# Tuning an antibody against a RimJ/RimL acetyltransferase

The target was a RimJ/RimL-family protein N-acetyltransferase from Streptoalloteichus, and the binder was an antibody Fv.

Target sequence: MPVPELLTPRLRLRPLTPADADPLYELLRHPDAARFLPFPVTRELVRDHVEELLAADNPDGLGSYSWEDRETGEFVGHGDLRPCEETGDGRVEMGWYLLSARQGRGLATEAARAVLDHAYGTVGVDQVIALVHEENEPSVRIARRLGFVEESRGTYYGGPHILFARSGDD

Starting design: VH: QVQLQQPGAELVKPGASVKLSCKASGYTFIFKPMNWVKQRPGQGLEWIGNVYPLSGKTNYNEKFKNKATLTVDTSSSTAYMQLSSLTSDDSAFYYCVRGGSGKDIYWGQGTLVTVSA VL: EIVMTQAAPSVPVTPGESVSISCRSSKSLVRFKRNNELNWFLQRPGQSPQLLIYRASKRLSGVPDRFSGSGSETAFTLRTSRVEAEDVGVYYCMQSLNFTLTFGSGTKLELK

A model of the two together, with the target as the first chain:
Amino acid sequence: MPVPELLTPRLRLRPLTPADADPLYELLRHPDAARFLPFPVTRELVRDHVEELLAADNPDGLGSYSWEDRETGEFVGHGDLRPCEETGDGRVEMGWYLLSARQGRGLATEAARAVLDHAYGTVGVDQVIALVHEENEPSVRIARRLGFVEESRGTYYGGPHILFARSGDD
Amino acid sequence: QVQLQQPGAELVKPGASVKLSCKASGYTFIFKPMNWVKQRPGQGLEWIGNVYPLSGKTNYNEKFKNKATLTVDTSSSTAYMQLSSLTSDDSAFYYCVRGGSGKDIYWGQGTLVTVSA
Amino acid sequence: EIVMTQAAPSVPVTPGESVSISCRSSKSLVRFKRNNELNWFLQRPGQSPQLLIYRASKRLSGVPDRFSGSGSETAFTLRTSRVEAEDVGVYYCMQSLNFTLTFGSGTKLELK
Repeated sequence: MPVPELLTPRLRLRPLTPADADPLYELLRHPDAARFLPFPVTRELVRDHVEELLAADNPDGLGSYSWEDRETGEFVGHGDLRPCEETGDGRVEMGWYLLSARQGRGLATEAARAVLDHAYGTVGVDQVIALVHEENEPSVRIARRLGFVEESRGTYYGGPHILFARSGDD
Repeated sequence: QVQLQQPGAELVKPGASVKLSCKASGYTFIFKPMNWVKQRPGQGLEWIGNVYPLSGKTNYNEKFKNKATLTVDTSSSTAYMQLSSLTSDDSAFYYCVRGGSGKDIYWGQGTLVTVSA
Repeated sequence: EIVMTQAAPSVPVTPGESVSISCRSSKSLVRFKRNNELNWFLQRPGQSPQLLIYRASKRLSGVPDRFSGSGSETAFTLRTSRVEAEDVGVYYCMQSLNFTLTFGSGTKLELK
């Protein structure tokens, strides 16, 4: 069962579609994102990655989102809520990516909070983790603002990352 | 289509080592862990361990941590398992298995390792 | 450590008969409230294992509808109705809860 559509004051978070490969490529190729990715960002690799995300057999309520501006319908970002393969322990990992031109308005925090509410409330996970490259200062700040706490550091996705963890609110 | 290509057989002497290969195609190799599974003829299946291609991180079944060494070559999309200090107990089929959950589990055809003097 | 148990090492059957194969785990295999990480494989003679059922009850595309899976948490059943000759082989359950693959000992389906 795919992820449900989630609505926030400014965003519509919807299931990923094949057409999202092009805007996701433009997002990831920007130096602010690309320098933290463990692979070269090419149109072909991003298309293949989107195809793999769409084909993935996720547990119910987990998957990938495209984020749209609620007023204009324009693509603004991408997020994941998926089982984490890098830790190998079955925990659910969340990721967030926002277009560079849209940063500084709290949009990533707004989207990620809606996804966290879905994860704890609807899916019923006990904990969500985030793997953030230790030099990715903007993402580290977002993780802390969302209430994530550093659990450990290690090599993930081929580079040095902070393992952040967040338990659900009661 | 996902394919995991393994050589069919290896004949080796006791005390030697062997390095088994598993060449992956039909998916992006760096995004999925590779597992290895042992099956003696007529016997059940035992998980040996896995390797994560991006990081090189490995996890081993305690039973095999002094027997098997798992590595990858991302440039050739190939996973390797080296078995050391071979004995007749190591004679078995060895499968590579692309890990995942749900229906995202794919098996190689297996390599039959025969340890014989 | 999750231990997977298949109590019956073999089940003899007559073609056309219905049969059930049981599997138990030492810990709950439920993830995210309702997702059971239990899979069923058939290994026919001379072949690698073939996935039949995933997530306890979901049949892989191309698997005949006479195969079904049921159960949750720690107790699971694979059922095949109207057994055919091609169903002969060893059936394994496998957990994938923590991406550590642990298998049951197998249950051989044999024609009488």

Antibody residues are marked HC (heavy chain) or LC (light chain) and numbered sequentially along each chain. Unmarked residues belong to the target.

The site was largely acidic, spanning a helix bearing H49 and E52, loops around D57 and E85, and nonpolar residues such as F39, L62 and V92. All structures and effects here were computed, not measured.

## Round 1: HC Y52->H and LC N35->K

Given these substitutions, the variant was expected to fall far short of the starting design in binding. HC Y52 had lain against E85 and E86, hydrogen-bonding to the E85 backbone, while LC N35 rested on P59. The variant could not be placed reliably, leaving the cause unclear.

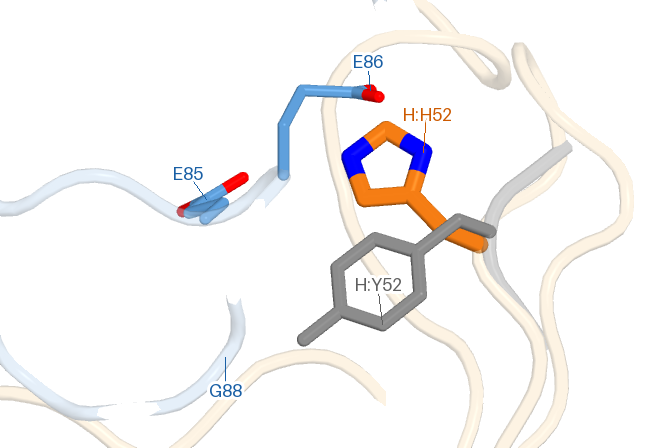
HC Y52->H overlaid on the earlier pose near E85, E86 and G88, with the old side chain gray, the new one orange and target residues blue. Throughout, dashed lines are the polar contacts of just the one model drawn; a bond that most other predictions lack is treated as absent in the text.

## Round 2: HC F31->Y and LC R55->L

With this pair, the complex was predicted to be far less stable. HC F31 had nestled against F39 and H49, and LC R55 had hydrogen-bonded to the D57 backbone. No trustworthy pose emerged, but a leucine side chain cannot make that bond, and tyrosine's hydroxyl may have been hard to accommodate.

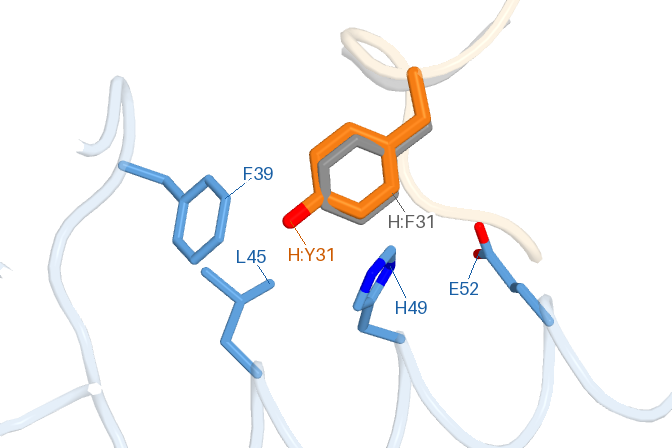
HC F31->Y overlaid on the earlier pose near F39, L45, H49 and E52.

## Round 3: HC T28->I and LC L97->F

This change made the modelled hold on the target much tighter. In CDR-H1, HC I28 gave up threonine's side-chain hydrogen bond to E52, kept the backbone one, and settled against L45, D48, H49 and E52. LC F97 only grazed D89 and G90, although LC R31 gained contacts with both.

Covering the helix with a nonpolar side chain plausibly helped, but neither substitution was tested alone. Both were carried into the new running best.

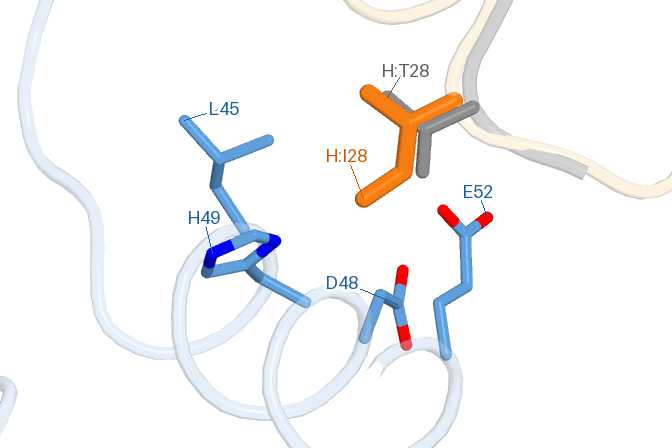
HC T28->I beside L45, D48, H49 and E52.

## Round 4: HC Y27->R and LC R34->N

In this variant, the predicted bond with the target was much weaker than in the running best. HC R27 formed a salt bridge with E52, which the tyrosine had only brushed, but HC I28 lost its contacts with H49 and E52. The new charge pair may have come at its neighbor's expense. LC position 34 made no lasting contact either way.

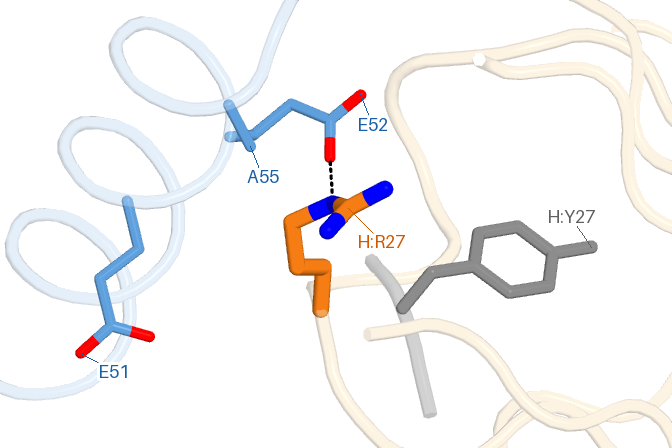
HC Y27->R beside E51, E52 and A55.

## Round 5: HC K57->S and LC N35->S

With both serines, the variant was expected to bind far worse than the running best. HC K57 had reached the E86 backbone, and LC N35 had touched P59. Serine may be too short for either role, though there was no dependable pose to check.

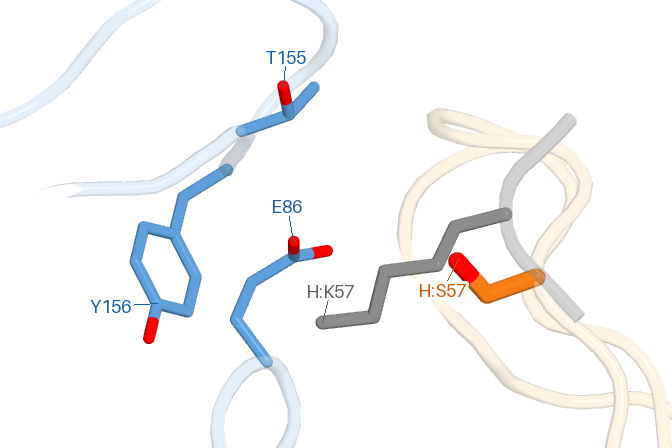
HC K57->S near E86, T155 and Y156.

## Round 6: HC Y52->F and LC R55->G

Once the binder acquired these, the computed complex was far less stable and its pose uncertain. Phenylalanine lacks the hydroxyl that HC Y52 could offer the E85 backbone. Glycine removed the LC R55 side chain, which by now formed a salt bridge with D57 and leaned on P59. Either loss could have mattered.

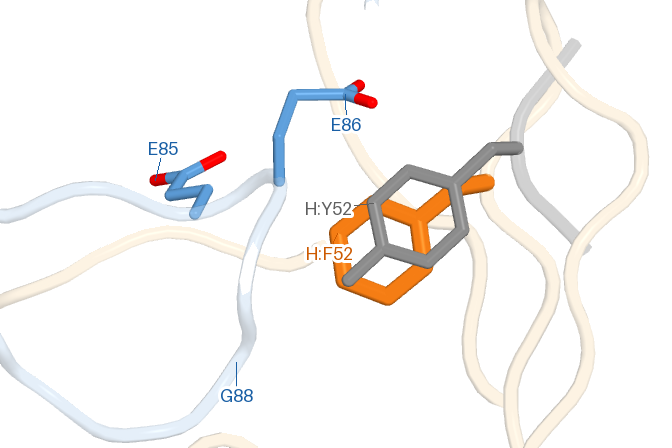
HC Y52->F near E85, E86 and G88.

## Round 7: HC P33->F and HC Y52->F

The predicted effect was a much looser hold. HC F33 pressed against E85, which proline had scarcely reached. HC F52 still lay against E85 and E86, but without the hydrogen bond. Ring contact alone may not suffice there, although replacing the proline could also have disturbed CDR-H1.

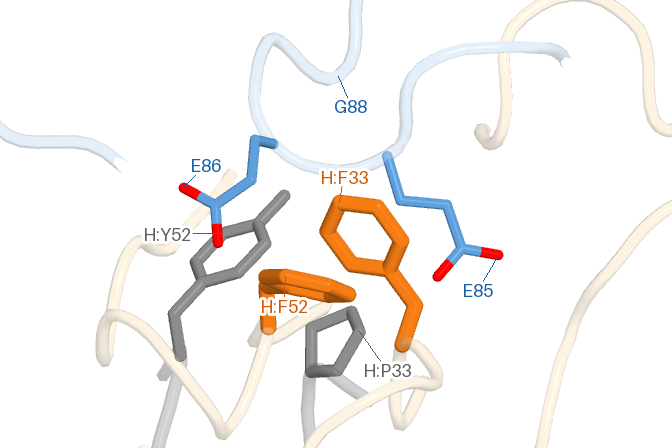
HC Y52->F and HC P33->F beside E85, E86 and G88.

## Round 8: HC L54->I and HC D104->F

Here the modelled bond was far weaker than in the running best. HC L54 had fitted against P38 and Y157, while HC D104 had skimmed A56 and D57. Isoleucine's earlier branching or phenylalanine's bulk might have fitted poorly, but no reliable pose was available to tell.

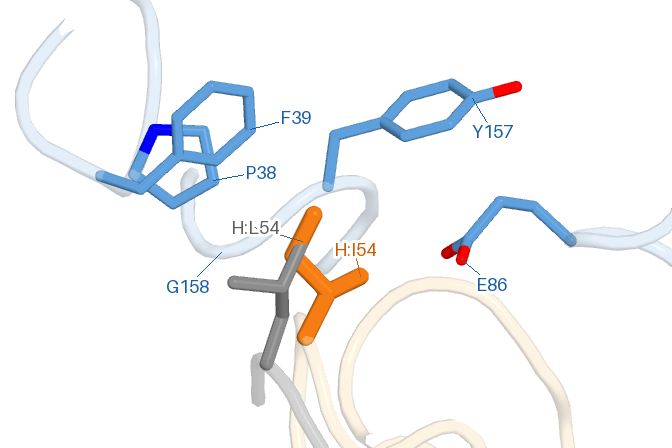
HC L54->I near P38, F39, E86, Y157 and G158.

## Round 9: LC F32->T and LC F99->Y

Given this pair, the variant was expected to surpass the running best in binding. LC F32 had covered P59, L62, V92 and V125, whereas the smaller threonine touched L62 and V123. LC Y99 shifted its contact from G88 to P83 and E85, and LC K33 gained a hydrogen bond to the G121 backbone.

The smaller residue perhaps let CDR-L1 settle differently, while tyrosine suited the polar surroundings of E85. Both substitutions were kept.

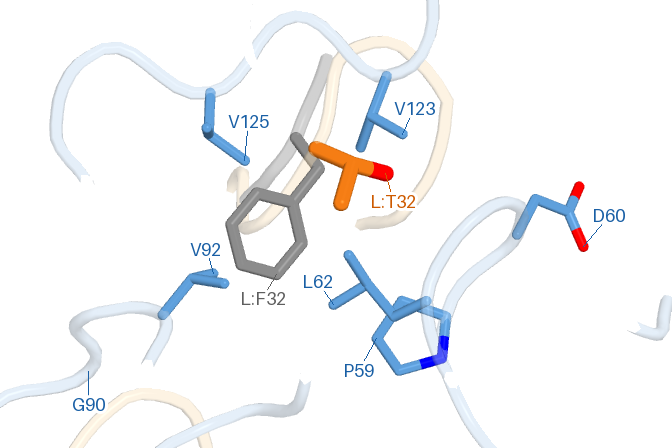
LC F32->T beside P59, D60, L62, G90, V92, V123 and V125.

## Round 10: HC K32->H and LC R31->L

With these added, the complex was predicted to be more stable. HC H32 exchanged lysine's salt bridge with E85 for hydrogen bonds to both E52 and E85. LC L31 gave up arginine's P59 contact and its hydrogen bond to the G90 backbone, staying against P83 and G90 and reaching V92.

Histidine can link separate acidic groups, and leucine suits a nonpolar patch, so either may have helped despite the lost positive charge. This became the running best.

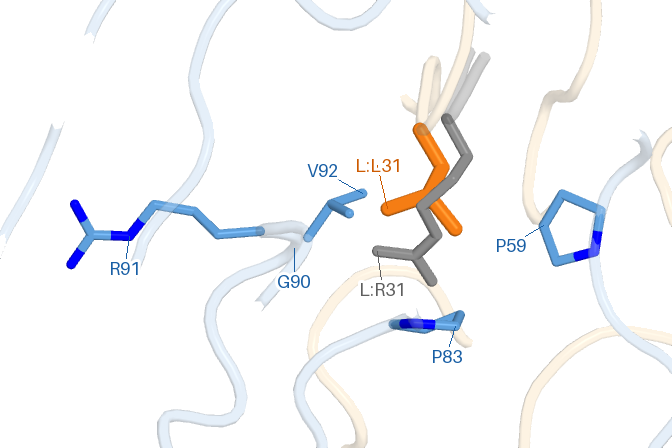
LC R31->L beside P59, P83, G90, R91 and V92.

## Round 11: HC H32->N and HC Y52->K

The change loosened the computed hold. HC N32 bonded to E52 but no longer to E85. HC K52 gained a salt bridge with E86 and lost the hydrogen bond to the E85 backbone, while HC I28 slipped off L45 and H49. The added charge pair apparently did not offset these losses.

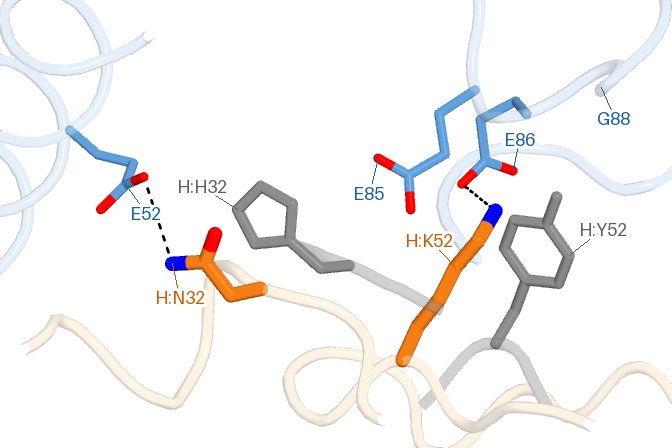
HC Y52->K and HC H32->N beside E52, E85, E86 and G88.

## Round 12: HC I28->N and LC R55->I

This variant's predicted bond was much weaker than that of the running best. HC N28 kept the backbone hydrogen bond to E52 but none of isoleucine's packing along the helix. LC I55 made no persistent contact, where arginine had engaged D57, N58 and P59. Both losses were plausible causes.

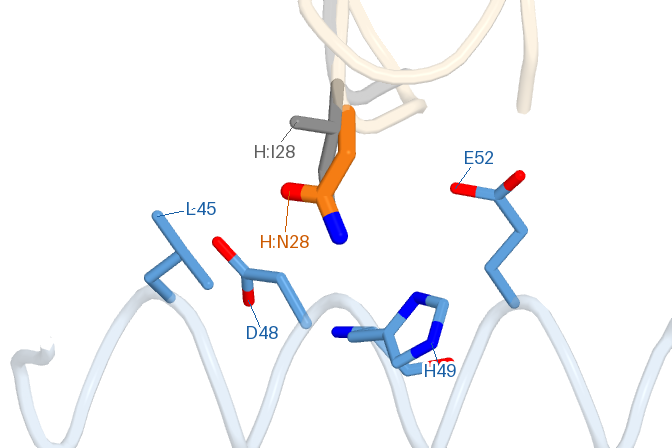
HC I28->N beside L45, D48, H49 and E52.

## Round 13: HC K103->R and LC N98->Q

With these, the variant was expected to roughly equal the running best in binding. In CDR-H3, HC R103 preserved lysine's contacts with D57 and added a salt bridge. LC Q98 rested on D89 as asparagine had. Both retained the original chemistry, which may explain the tie, and neither was kept.

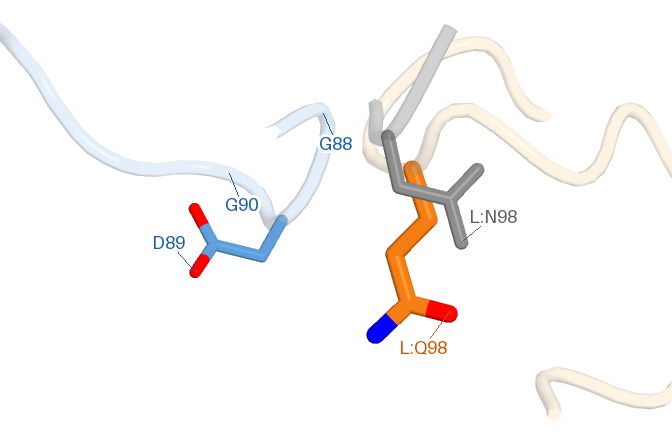
LC N98->Q beside G88, D89 and G90.

## Round 14: HC Y27->N and HC L54->S

After these substitutions, the modelled complex was far less stable. HC N27 only brushed E52, like the tyrosine. HC S54 hydrogen-bonded to E86 and still touched Y157, but lost leucine's contacts with P38 and F39. HC I28 also left L45 and E52, suggesting that the new polar contact was a poor trade for nonpolar packing.

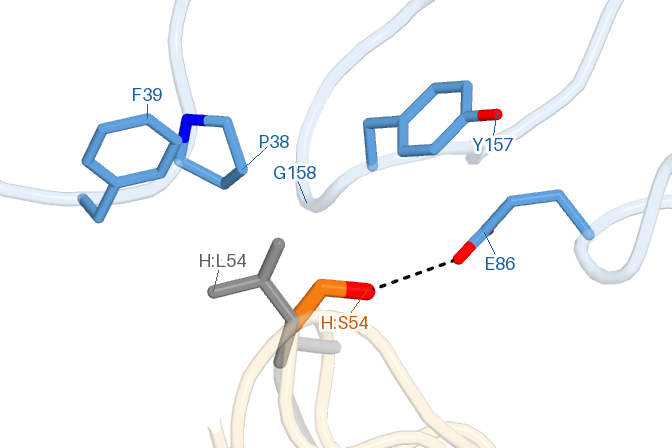
HC L54->S beside P38, F39, E86, Y157 and G158.

## What the target wants

The best design came from round 10 and was predicted to bind far better than the start. It carried HC T28->I and K32->H, with LC R31->L, F32->T, L97->F and F99->Y.

Final design: VH: QVQLQQPGAELVKPGASVKLSCKASGYIFIFHPMNWVKQRPGQGLEWIGNVYPLSGKTNYNEKFKNKATLTVDTSSSTAYMQLSSLTSDDSAFYYCVRGGSGKDIYWGQGTLVTVSA VL: EIVMTQAAPSVPVTPGESVSISCRSSKSLVLTKRNNELNWFLQRPGQSPQLLIYRASKRLSGVPDRFSGSGSETAFTLRTSRVEAEDVGVYYCMQSFNYTLTFGSGTKLELK

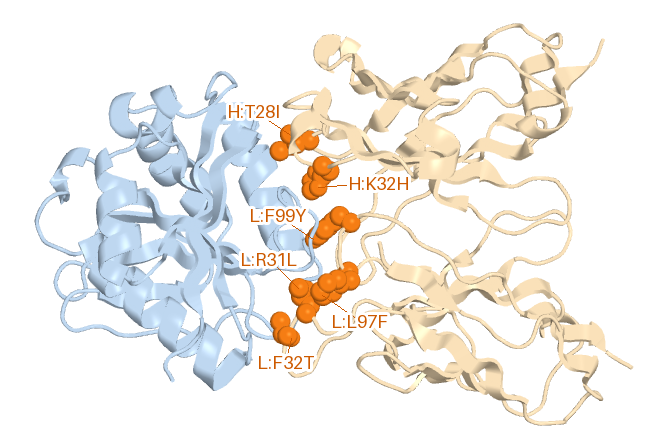
The final complex, with the target pale blue, the binder pale orange and changed side chains as orange spheres.

Because substitutions came in pairs, preferences at single positions remain inferences. The predictions favored nonpolar side chains at HC I28 on the helix, HC F31 by F39 and H49, HC L54 by P38 and Y157, and LC L31 by P83 and V92. A compact LC T32 suited the L62 patch.

The acidic surfaces appeared to want well-placed hydrogen-bond donors: HC H32 between E52 and E85, HC Y52 and HC K57 at the E85 and E86 backbone, and LC R55 at D57. LC Y99 supplied aromatic contact beside E85.

The predictions argued against replacing HC Y52 or LC R55, disturbing HC I28's packing, or adding positive charge simply because the site is acidic. Variants that introduced basic side chains and gained salt bridges through them at best matched the running best.